The target is 8-oxo-dGTP diphosphatase from Dermacoccus.

Target sequence: MTSATPLETCLVLVTRTSDGADEVLLGRKLRGFGRSRVVAPGGKIDAGESAQEAAARELEEETGLRAQTLAPAGVLDFRFSHDALTQDMRAHVFIASDALGAVQDSDEIAGRWVRQDEIPYVEMWPDARHWMPRALAGTLRRALFVYGADGVTLERFEL

Starting nanobody, numbered sequentially along the chain rather than by an antibody scheme: QVQLVESGGGLVQPGGSLRLSCAASGFTIKYYDTYWVRQAPGKGPEWLSHMEGRSGSTKYTDSVKGRFTISRDNAKNTLYLQMNSLKPDDTAVYYCVAEGGHLVDLYYWGQGTQVTVSS

Modelled complex:
Amino acid sequence: MTSATPLETCLVLVTRTSDGADEVLLGRKLRGFGRSRVVAPGGKIDAGESAQEAAARELEEETGLRAQTLAPAGVLDFRFSHDALTQDMRAHVFIASDALGAVQDSDEIAGRWVRQDEIPYVEMWPDARHWMPRALAGTLRRALFVYGADGVTLERFEL
Amino acid sequence: QVQLVESGGGLVQPGGSLRLSCAASGFTIKYYDTYWVRQAPGKGPEWLSHMEGRSGSTKYTDSVKGRFTISRDNAKNTLYLQMNSLKPDDTAVYYCVAEGGHLVDLYYWGQGTQVTVSS
């Protein structure tokens, strides 16, 4: 598959340990009409930004949290059918284990702390169950996910 | 190339009806969430109705519930808005919107069609 440069994006897995449980910050995107998928904070990398700068900005914009450090935790490549309503994307994944502040809802996401052993993968994009455990464990390097024409069926992946 | 082309707008008297069409090309409409959005002069966009791509499930904002009906014809790759009991407050440009993307939501807008409700 030959494609243009992928849309460069970032994802932040904000982690904490609370009452002996390891947690990650996830949430739903907000809009007036209904349910969206459960996602981690993240978004587009703007022109002139590094992936790390974008991750810090998106985290603060979406949740109010400020990361003190952002540890690289892998790269995801997404390929889509030419007749899907999307474009190829690359995500730079970061771990933030030391974020400051209290989670605040934004116009885009309502975030909640979720136990890492209770992550609701069925409510997330189908790729998440393959890469997120590896990213949280520090063993993700690079993964490829290939989606079909409906934009939601994961046709193949390479870890 | 992705395109959404609205049609069916026009001038109508209060209490009248119009049916808007949105012809989609470059993608298969039934796979994606779609919306009707209107923008009246001097106001922000108002998201009126939603159709879930997978389920076909529909939702409406309170201002149009019971008067407007979103539907689609998958064979024609076309989204519709049936508008009944039109009021002067319904005067606006009406847009068809499709939601794609993955990590980042991508919204694809048509050019819009003018609806004017006046005596």
């Amino acid at each position: 598959m030959t494609s243009a440069t992928p849309l460069e994006t970032c994802l932040v897995l904000v982690t904490r340990t609370s009452d002996g449980a390891d947690e990650v910050l996830l949430g739903r995107k907000l809009r007036g009409f209904g349910r969206s998928r459960v996602v981690a904070p993240g978004g587009k990398i703007d022109a002139g930004e590094s992936a790390q700068e974008a991750a810090a900005r998106e985290l603060e914009e979406e949740t109010g949290l400020r990361a003190q450090t952002l540890a690289p935790a892998g790269v995801l490549d997404f390929r889509f059918s030419h007749d899907a309503l999307t474009q190829d994307m690359r995500a730079h994944v970061f771990i933030a284990s030391d974020a400051l502040g209290a989670v605040q809802d934004s116009d885009e996401i309502a975030g909640r702390w979720v136990r890492q052993d209770e992550i609701p993968y069925v409510e997330m994009w189908p790729d998440a169950r393959h890469w997120m455990p590896r990213a949280l464990a520090g063993t993700l390097r690079r993964a490829l996910f290939v989606y079909g024409a409906d934009g939601v069926t994961l046709e193949r992946f390479e870890l | 190339q992705v395109q959404l082309v609205e049609s069916g707008g026009g001038l109508v008297q209060p209490g009248g009806s119009l049916r808007l069409s949105c012809a989609a090309s470059g993608f298969t409409i039934k796979y994606y969430d779609t919306y009707w959005v209107r923008q009246a002069p001097g106001k922000g966009p108002e998201w009126l109705s939603h159709m879930e791509g997978r389920s076909g499930s529909t939702k409406y904002t309170d201002s149009v519930k019971g008067r407007f009906t979103i539907s689609r014809d998958n064979a024609k790759n076309t989204l519709y808005l049936q508008m009944n009991s039109l009021k002067p407050d319904d005067t606006a440009v009406y847009y068809c919107v499709a939601e794609g993307g993955h990590l980042v939501d991508l919204y694809y807008w048509g050019q819009g069609t003018q609806v004017t409700v006046s005596s």

All structures and effects on binding here are computational predictions, and none has been measured.

The first candidate is H102W. The binder's His102, in CDR3, sits against the target's Phe78, Phe80, Met89, Trp125 and Tyr147 and hydrogen-bonds to Asp127. Taken on its own, H102W is predicted to disfavor binding strongly. The variant has no reliable docked arrangement, so its contacts can't be read. The bulky indole may not fit where histidine does.

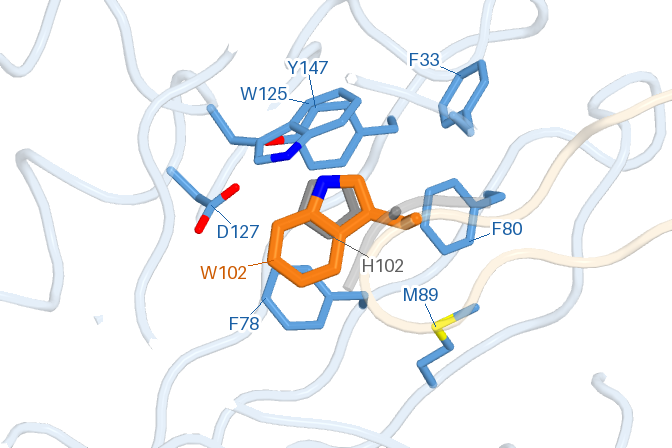
H102W among target Phe78, Phe80, Trp125, Asp127 and Tyr147, with the old side chain gray, the new one orange and target residues blue. Throughout, dashed lines are the polar contacts of just the one model drawn; only those that persist from model to model count as bonds in the text.

H102I replaces the same histidine, with its aromatic neighbors and bond to target Asp127. Set against the template, meaning the best design so far, its predicted binding is far inferior. Isoleucine still touches the target's four aromatics and makes a backbone hydrogen bond to Trp125, but loses Met89 and Asp127. Hydrophobic contact alone seems insufficient here.

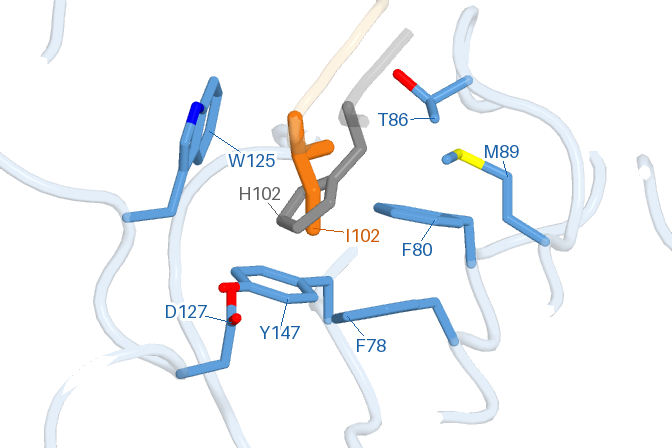
H102I with target Phe78, Phe80, Trp125, Asp127 and Tyr147.

L106R changes a CDR3 leucine resting on the target's Thr86 and Met89. When it is introduced into the template, modelled binding weakens. Arginine hydrogen-bonds to target Gln87 but gives up both packing contacts, and the new bond probably doesn't repay that loss.

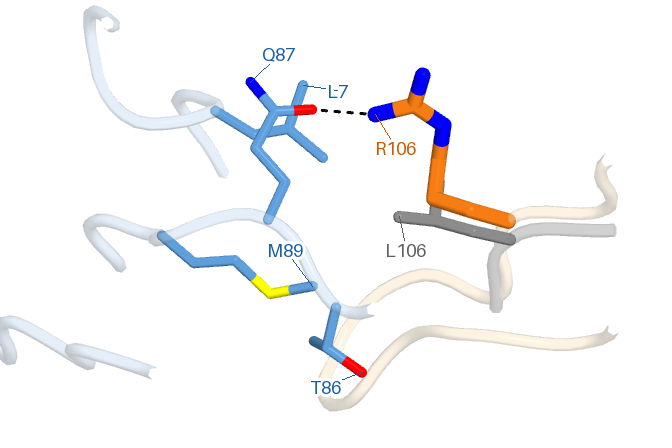
L106R beside target Thr86, Gln87 and Met89.

Next is Y35M, at a binder tyrosine by CDR1 that only grazes the target's Arg31. This candidate is expected to bind as strongly as the template. Methionine makes no consistent target contact, which suggests the tyrosine contributes little.

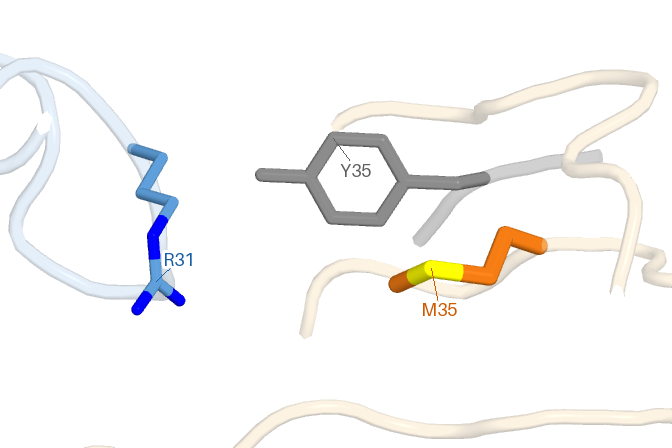
Y35M near target Arg31.

Y35V puts a small, branched side chain in place of that tyrosine at the fringe of target Arg31. The binder carrying it matches the template in predicted binding. Valine makes no lasting contact either, so the position looks tolerant. The template is still the starting sequence.

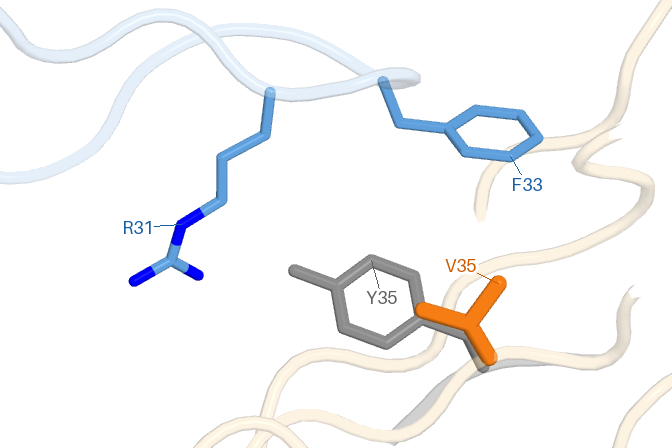
Y35V near target Arg31 and Phe33.

Y31D swaps a CDR1 tyrosine that lies against the target's Ala149 and Asp150. Computed binding strength for this variant is lower than for the template. Aspartate touches only Asp150, and the binder's Val104 loses target Thr9. Losing the ring's broad surface is a likely cost, perhaps compounded by placing two carboxylates together.

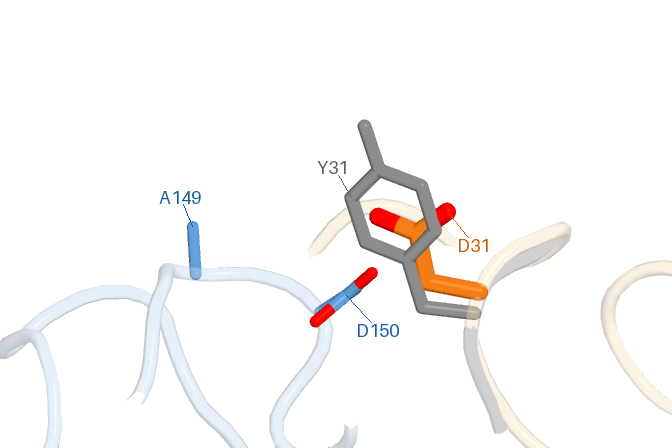
Y31D beside target Ala149 and Asp150.

L103Y alters a CDR3 leucine nestled among the target's Leu11, Phe78, Met89 and Ala91. By itself, the swap appears to favor binding in the prediction. Tyrosine keeps Leu11 and Phe78, trades the other two for Trp125 and Asp127, and hydrogen-bonds to Asp127. A ring with a polar tip plausibly suits this hydrophobic pocket with an acid in it.

Elsewhere, the binder's His50 and Lys59 release target Phe33. Binder Tyr32 picks it up and bonds to the backbone of target Gly151, while binder Asp33 pairs with target Arg35. L103Y joins the template.

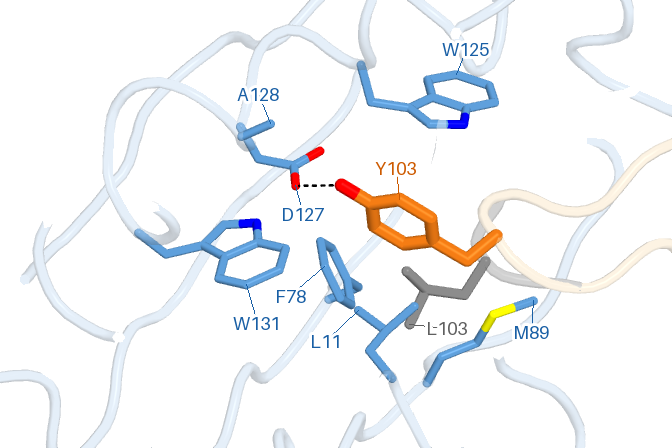
L103Y among target Leu11, Phe78, Met89, Trp125 and Asp127.

E52Y moves to CDR2, where the binder's glutamate only brushes target Arg35. Compared with the template, its modelled binding is indistinguishable. Tyrosine also makes only glancing contact with that arginine, so little seems to be gained or lost.

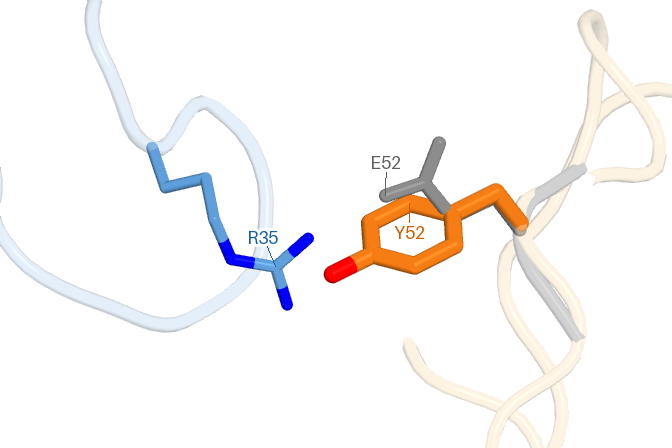
E52Y near target Arg35.

E99F replaces a CDR3 glutamate that, in the current template, lies against the target's Gly32 and Phe33 and forms a salt bridge with Arg35. With this swap in place, predicted binding is greatly weakened. No dependable complex emerges, so the cause is uncertain. Phenylalanine removes the charge facing an arginine-bearing loop and adds a ring that may crowd it.

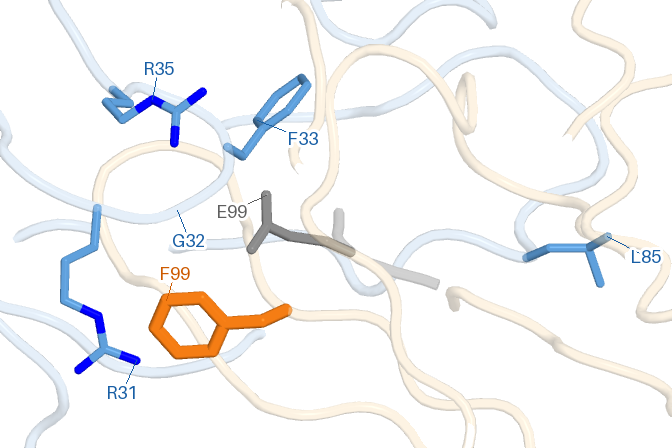
E99F with target Arg31, Gly32, Phe33 and Arg35.

L106D acts on the binder leucine now touching target Thr86, Gln87 and Met89. This candidate is computed to bind more weakly than the template. Like arginine, aspartate hydrogen-bonds to Gln87 and loses the packing. The new CDR1 contacts that came with L103Y also disappear. Since both charges fare poorly, the position probably needs a nonpolar side chain.

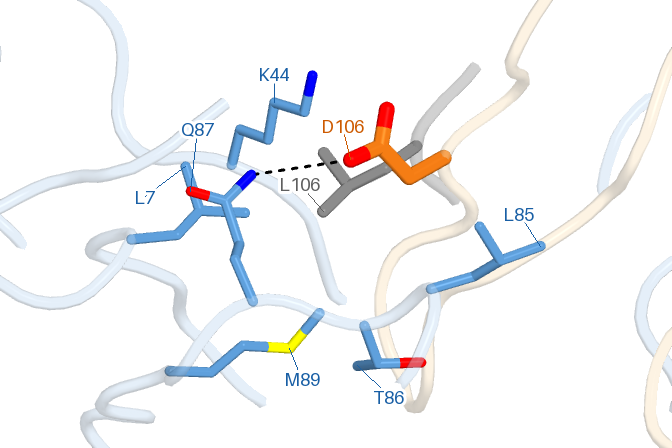
L106D beside target Thr86, Gln87 and Met89.

D33K reverses the charge of the binder's CDR1 aspartate, which forms a salt bridge with target Arg35. The resulting binder is on a par with the template in predicted binding. Lysine finds no regular partner, while binder Tyr32 gains a hydrogen bond to the backbone of target Asp150. The salt bridge looks dispensable, or its loss may be offset. Asp33 stays.

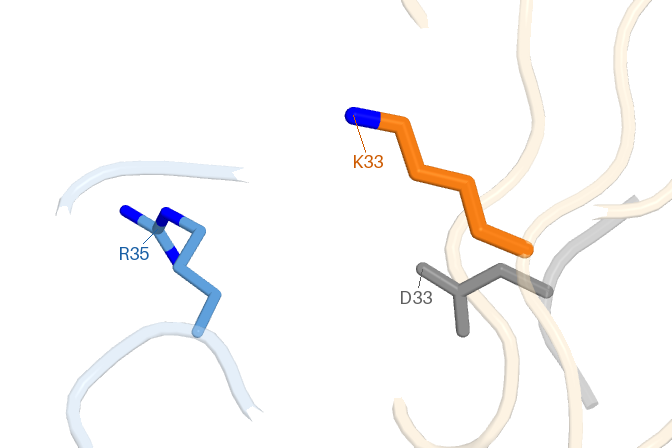
D33K near target Arg35.

Y108L changes a tyrosine at the end of CDR3 that leans on the target's Leu85. Modelled binding strength for this variant is higher than for the template. Leucine keeps that contact, and the differences appear along the loop. Binder Gly101 shifts its backbone hydrogen bond from target Leu85 to Thr86, binder Tyr103 reaches target Val39, and the backbone of binder Asp105 bonds to target Lys44. The smaller side chain may let CDR3 settle more comfortably. Y108L is carried forward alongside L103Y.

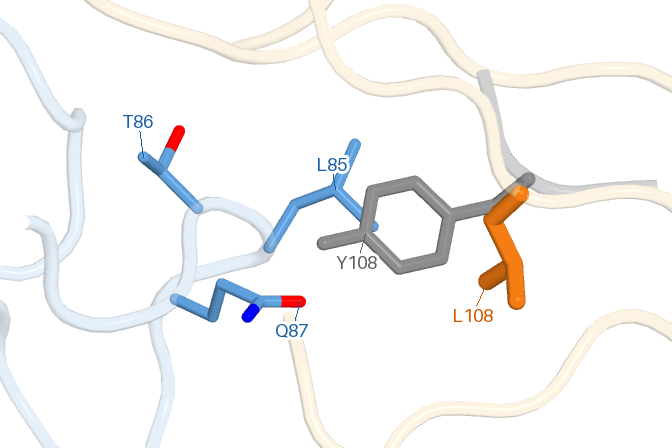
Y108L beside target Leu85, Thr86 and Gln87.

F27E swaps a CDR1 phenylalanine covering the target's Ala84 and Leu85. On its own, it is predicted to disfavor binding heavily. The candidate yields no trustworthy binding geometry. A charge is presumably a poor cover for this hydrophobic patch, and the phenylalanine may also support CDR1's shape.

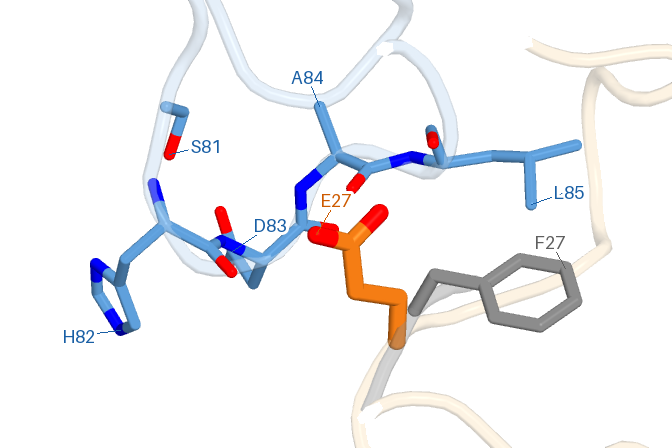
F27E laid onto the earlier design's pose, near target Asp83, Ala84 and Leu85.

H102Y returns to the binder histidine that sits in the target's aromatic cluster and bonds to Asp127. Against the template, its computed binding is far inferior. Tyrosine keeps much of the packing and hydrogen-bonds to the backbone of target Gly151 and Val152, but loses Phe78 and Asp127. With tryptophan and isoleucine also faring badly, the likeliest reading is that the site needs histidine's compact ring together with its bond to Asp127.

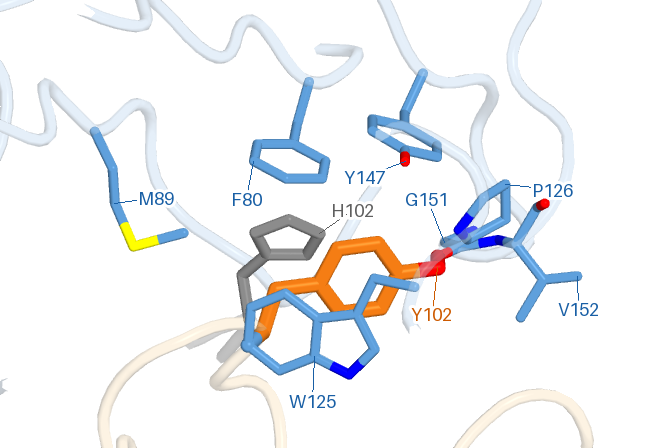
H102Y with target Phe80, Trp125, Tyr147, Gly151 and Val152.

D105E lengthens a CDR3 aspartate that forms a salt bridge with target Lys29, touches Gly32 and bonds to the backbone of Phe33. Its own backbone bonds to target Lys44. Once the swap is made, predicted binding weakens. Glutamate retains Lys29 and Gly32 but loses both hydrogen bonds, and binder Glu99 loses its bridge to target Arg35. The charge is unchanged, so the extra methylene probably spoils the geometry.

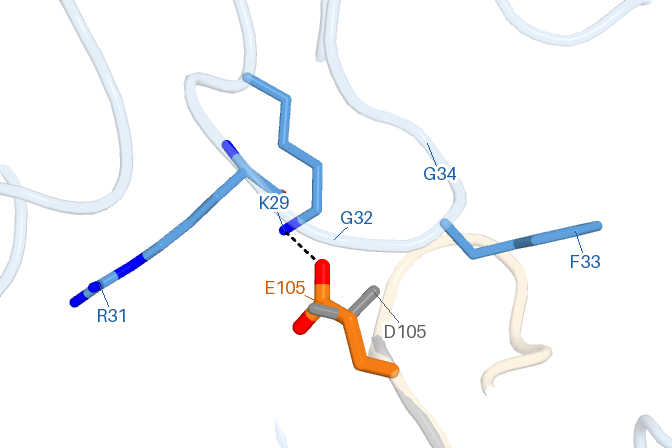
D105E beside target Lys29, Gly32 and Phe33.

L106I exchanges the binder leucine, now in contact with target Leu7, Thr86, Gln87 and Met89, for its isomer. This candidate is expected to bind more strongly than the template. Isoleucine touches just Leu85 and Thr86, and binder Asp105 loses its bond to target Lys44, so the contacts don't readily explain the gain. Branching nearer the backbone may steady the loop or fit Leu85 better while keeping the position nonpolar. L106I enters the template.

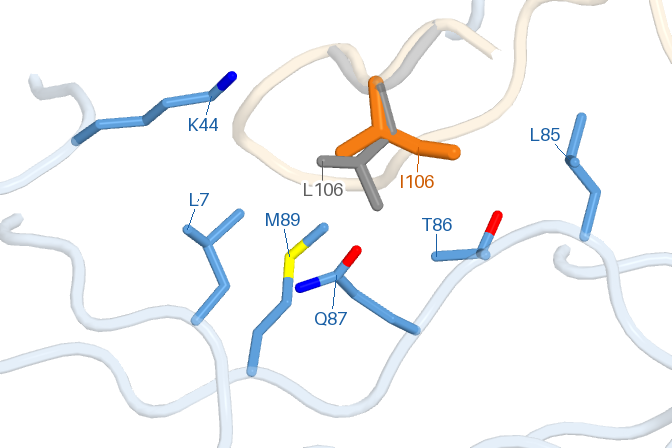
L106I with target Leu7, Leu85, Thr86, Gln87 and Met89.

Y31I revisits the CDR1 tyrosine lying on target Ala149 and Asp150. The binder carrying it underperforms the template in modelled binding. Isoleucine reaches only Asp150, and the neighboring binder Tyr32 loses its contact with Asp150 and its bond to the Ala149 backbone. Because an uncharged replacement suffers as aspartate does, repulsion can't be the whole story. The ring's reach is the more likely requirement.

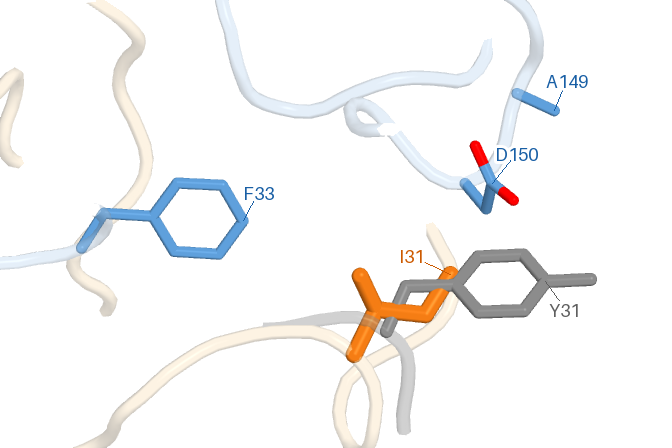
Y31I near target Phe33, Ala149 and Asp150.

Y103R replaces the binder tyrosine that by now contacts the target's Leu11, Val39, Phe78, Trp125, Asp127 and Trp131, hydrogen-bonding to the last two. Predicted binding strength for this variant is far lower than for the template. Arginine forms a salt bridge with Asp127 and keeps some packing, but loses Val39 and Trp131. Binder Glu52 also loses a salt bridge it has acquired with target Arg35. Burying a charge among so many hydrophobic residues probably costs more than the new ion pair returns.

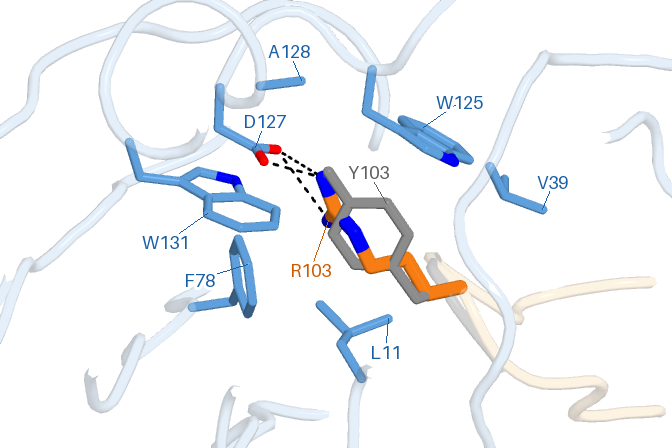
Y103R among target Leu11, Val39, Phe78, Trp125, Asp127 and Trp131.

The best design overall carries L103Y, L106I and Y108L, all in CDR3. It is predicted to bind far better than the starting nanobody, and its interface is modelled with confidence.

Final sequence: QVQLVESGGGLVQPGGSLRLSCAASGFTIKYYDTYWVRQAPGKGPEWLSHMEGRSGSTKYTDSVKGRFTISRDNAKNTLYLQMNSLKPDDTAVYYCVAEGGHYVDIYLWGQGTQVTVSS

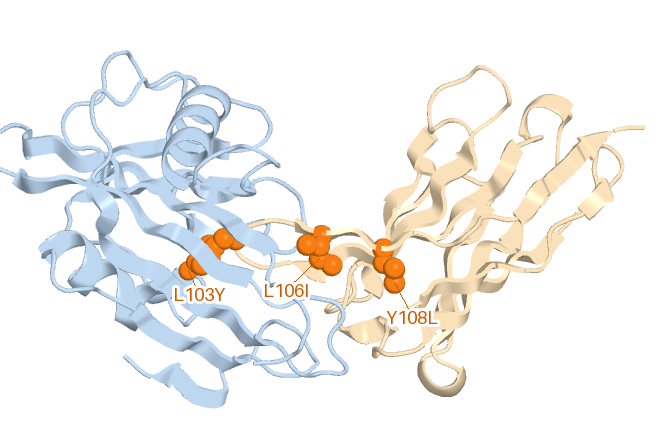
The whole final complex, with the target pale blue, the binder pale orange and the side chains that differ from the start as orange spheres.

For this target, the predictions favor a CDR3 that fills the hydrophobic, aromatic pocket while hydrogen-bonding to Asp127. Binder His102 and Tyr103 do that together. Keep histidine at 102, where larger rings and an aliphatic side chain are both very costly. At 103, tyrosine is preferred over leucine, and arginine is one to avoid despite the nearby acid.

Around the target's Ala84, Leu85 and Thr86, the predictions favor nonpolar cover from binder Phe27, Ile106 and Leu108, with no charge at 27 or 106. The target's Ala149 and Asp150 are best served by the binder's Tyr31, with the untested Tyr32 also in contact.

Facing the target's basic stretch from Lys29 to Arg35, the favored binder residues are glutamate at 99 and the shorter aspartate at 105. Binder positions 33, 35 and 52 tolerate the swaps tried and look like the places with the most freedom. Throughout, be wary of trading close packing for a new hydrogen bond or salt bridge, since that exchange repeatedly lowers predicted binding.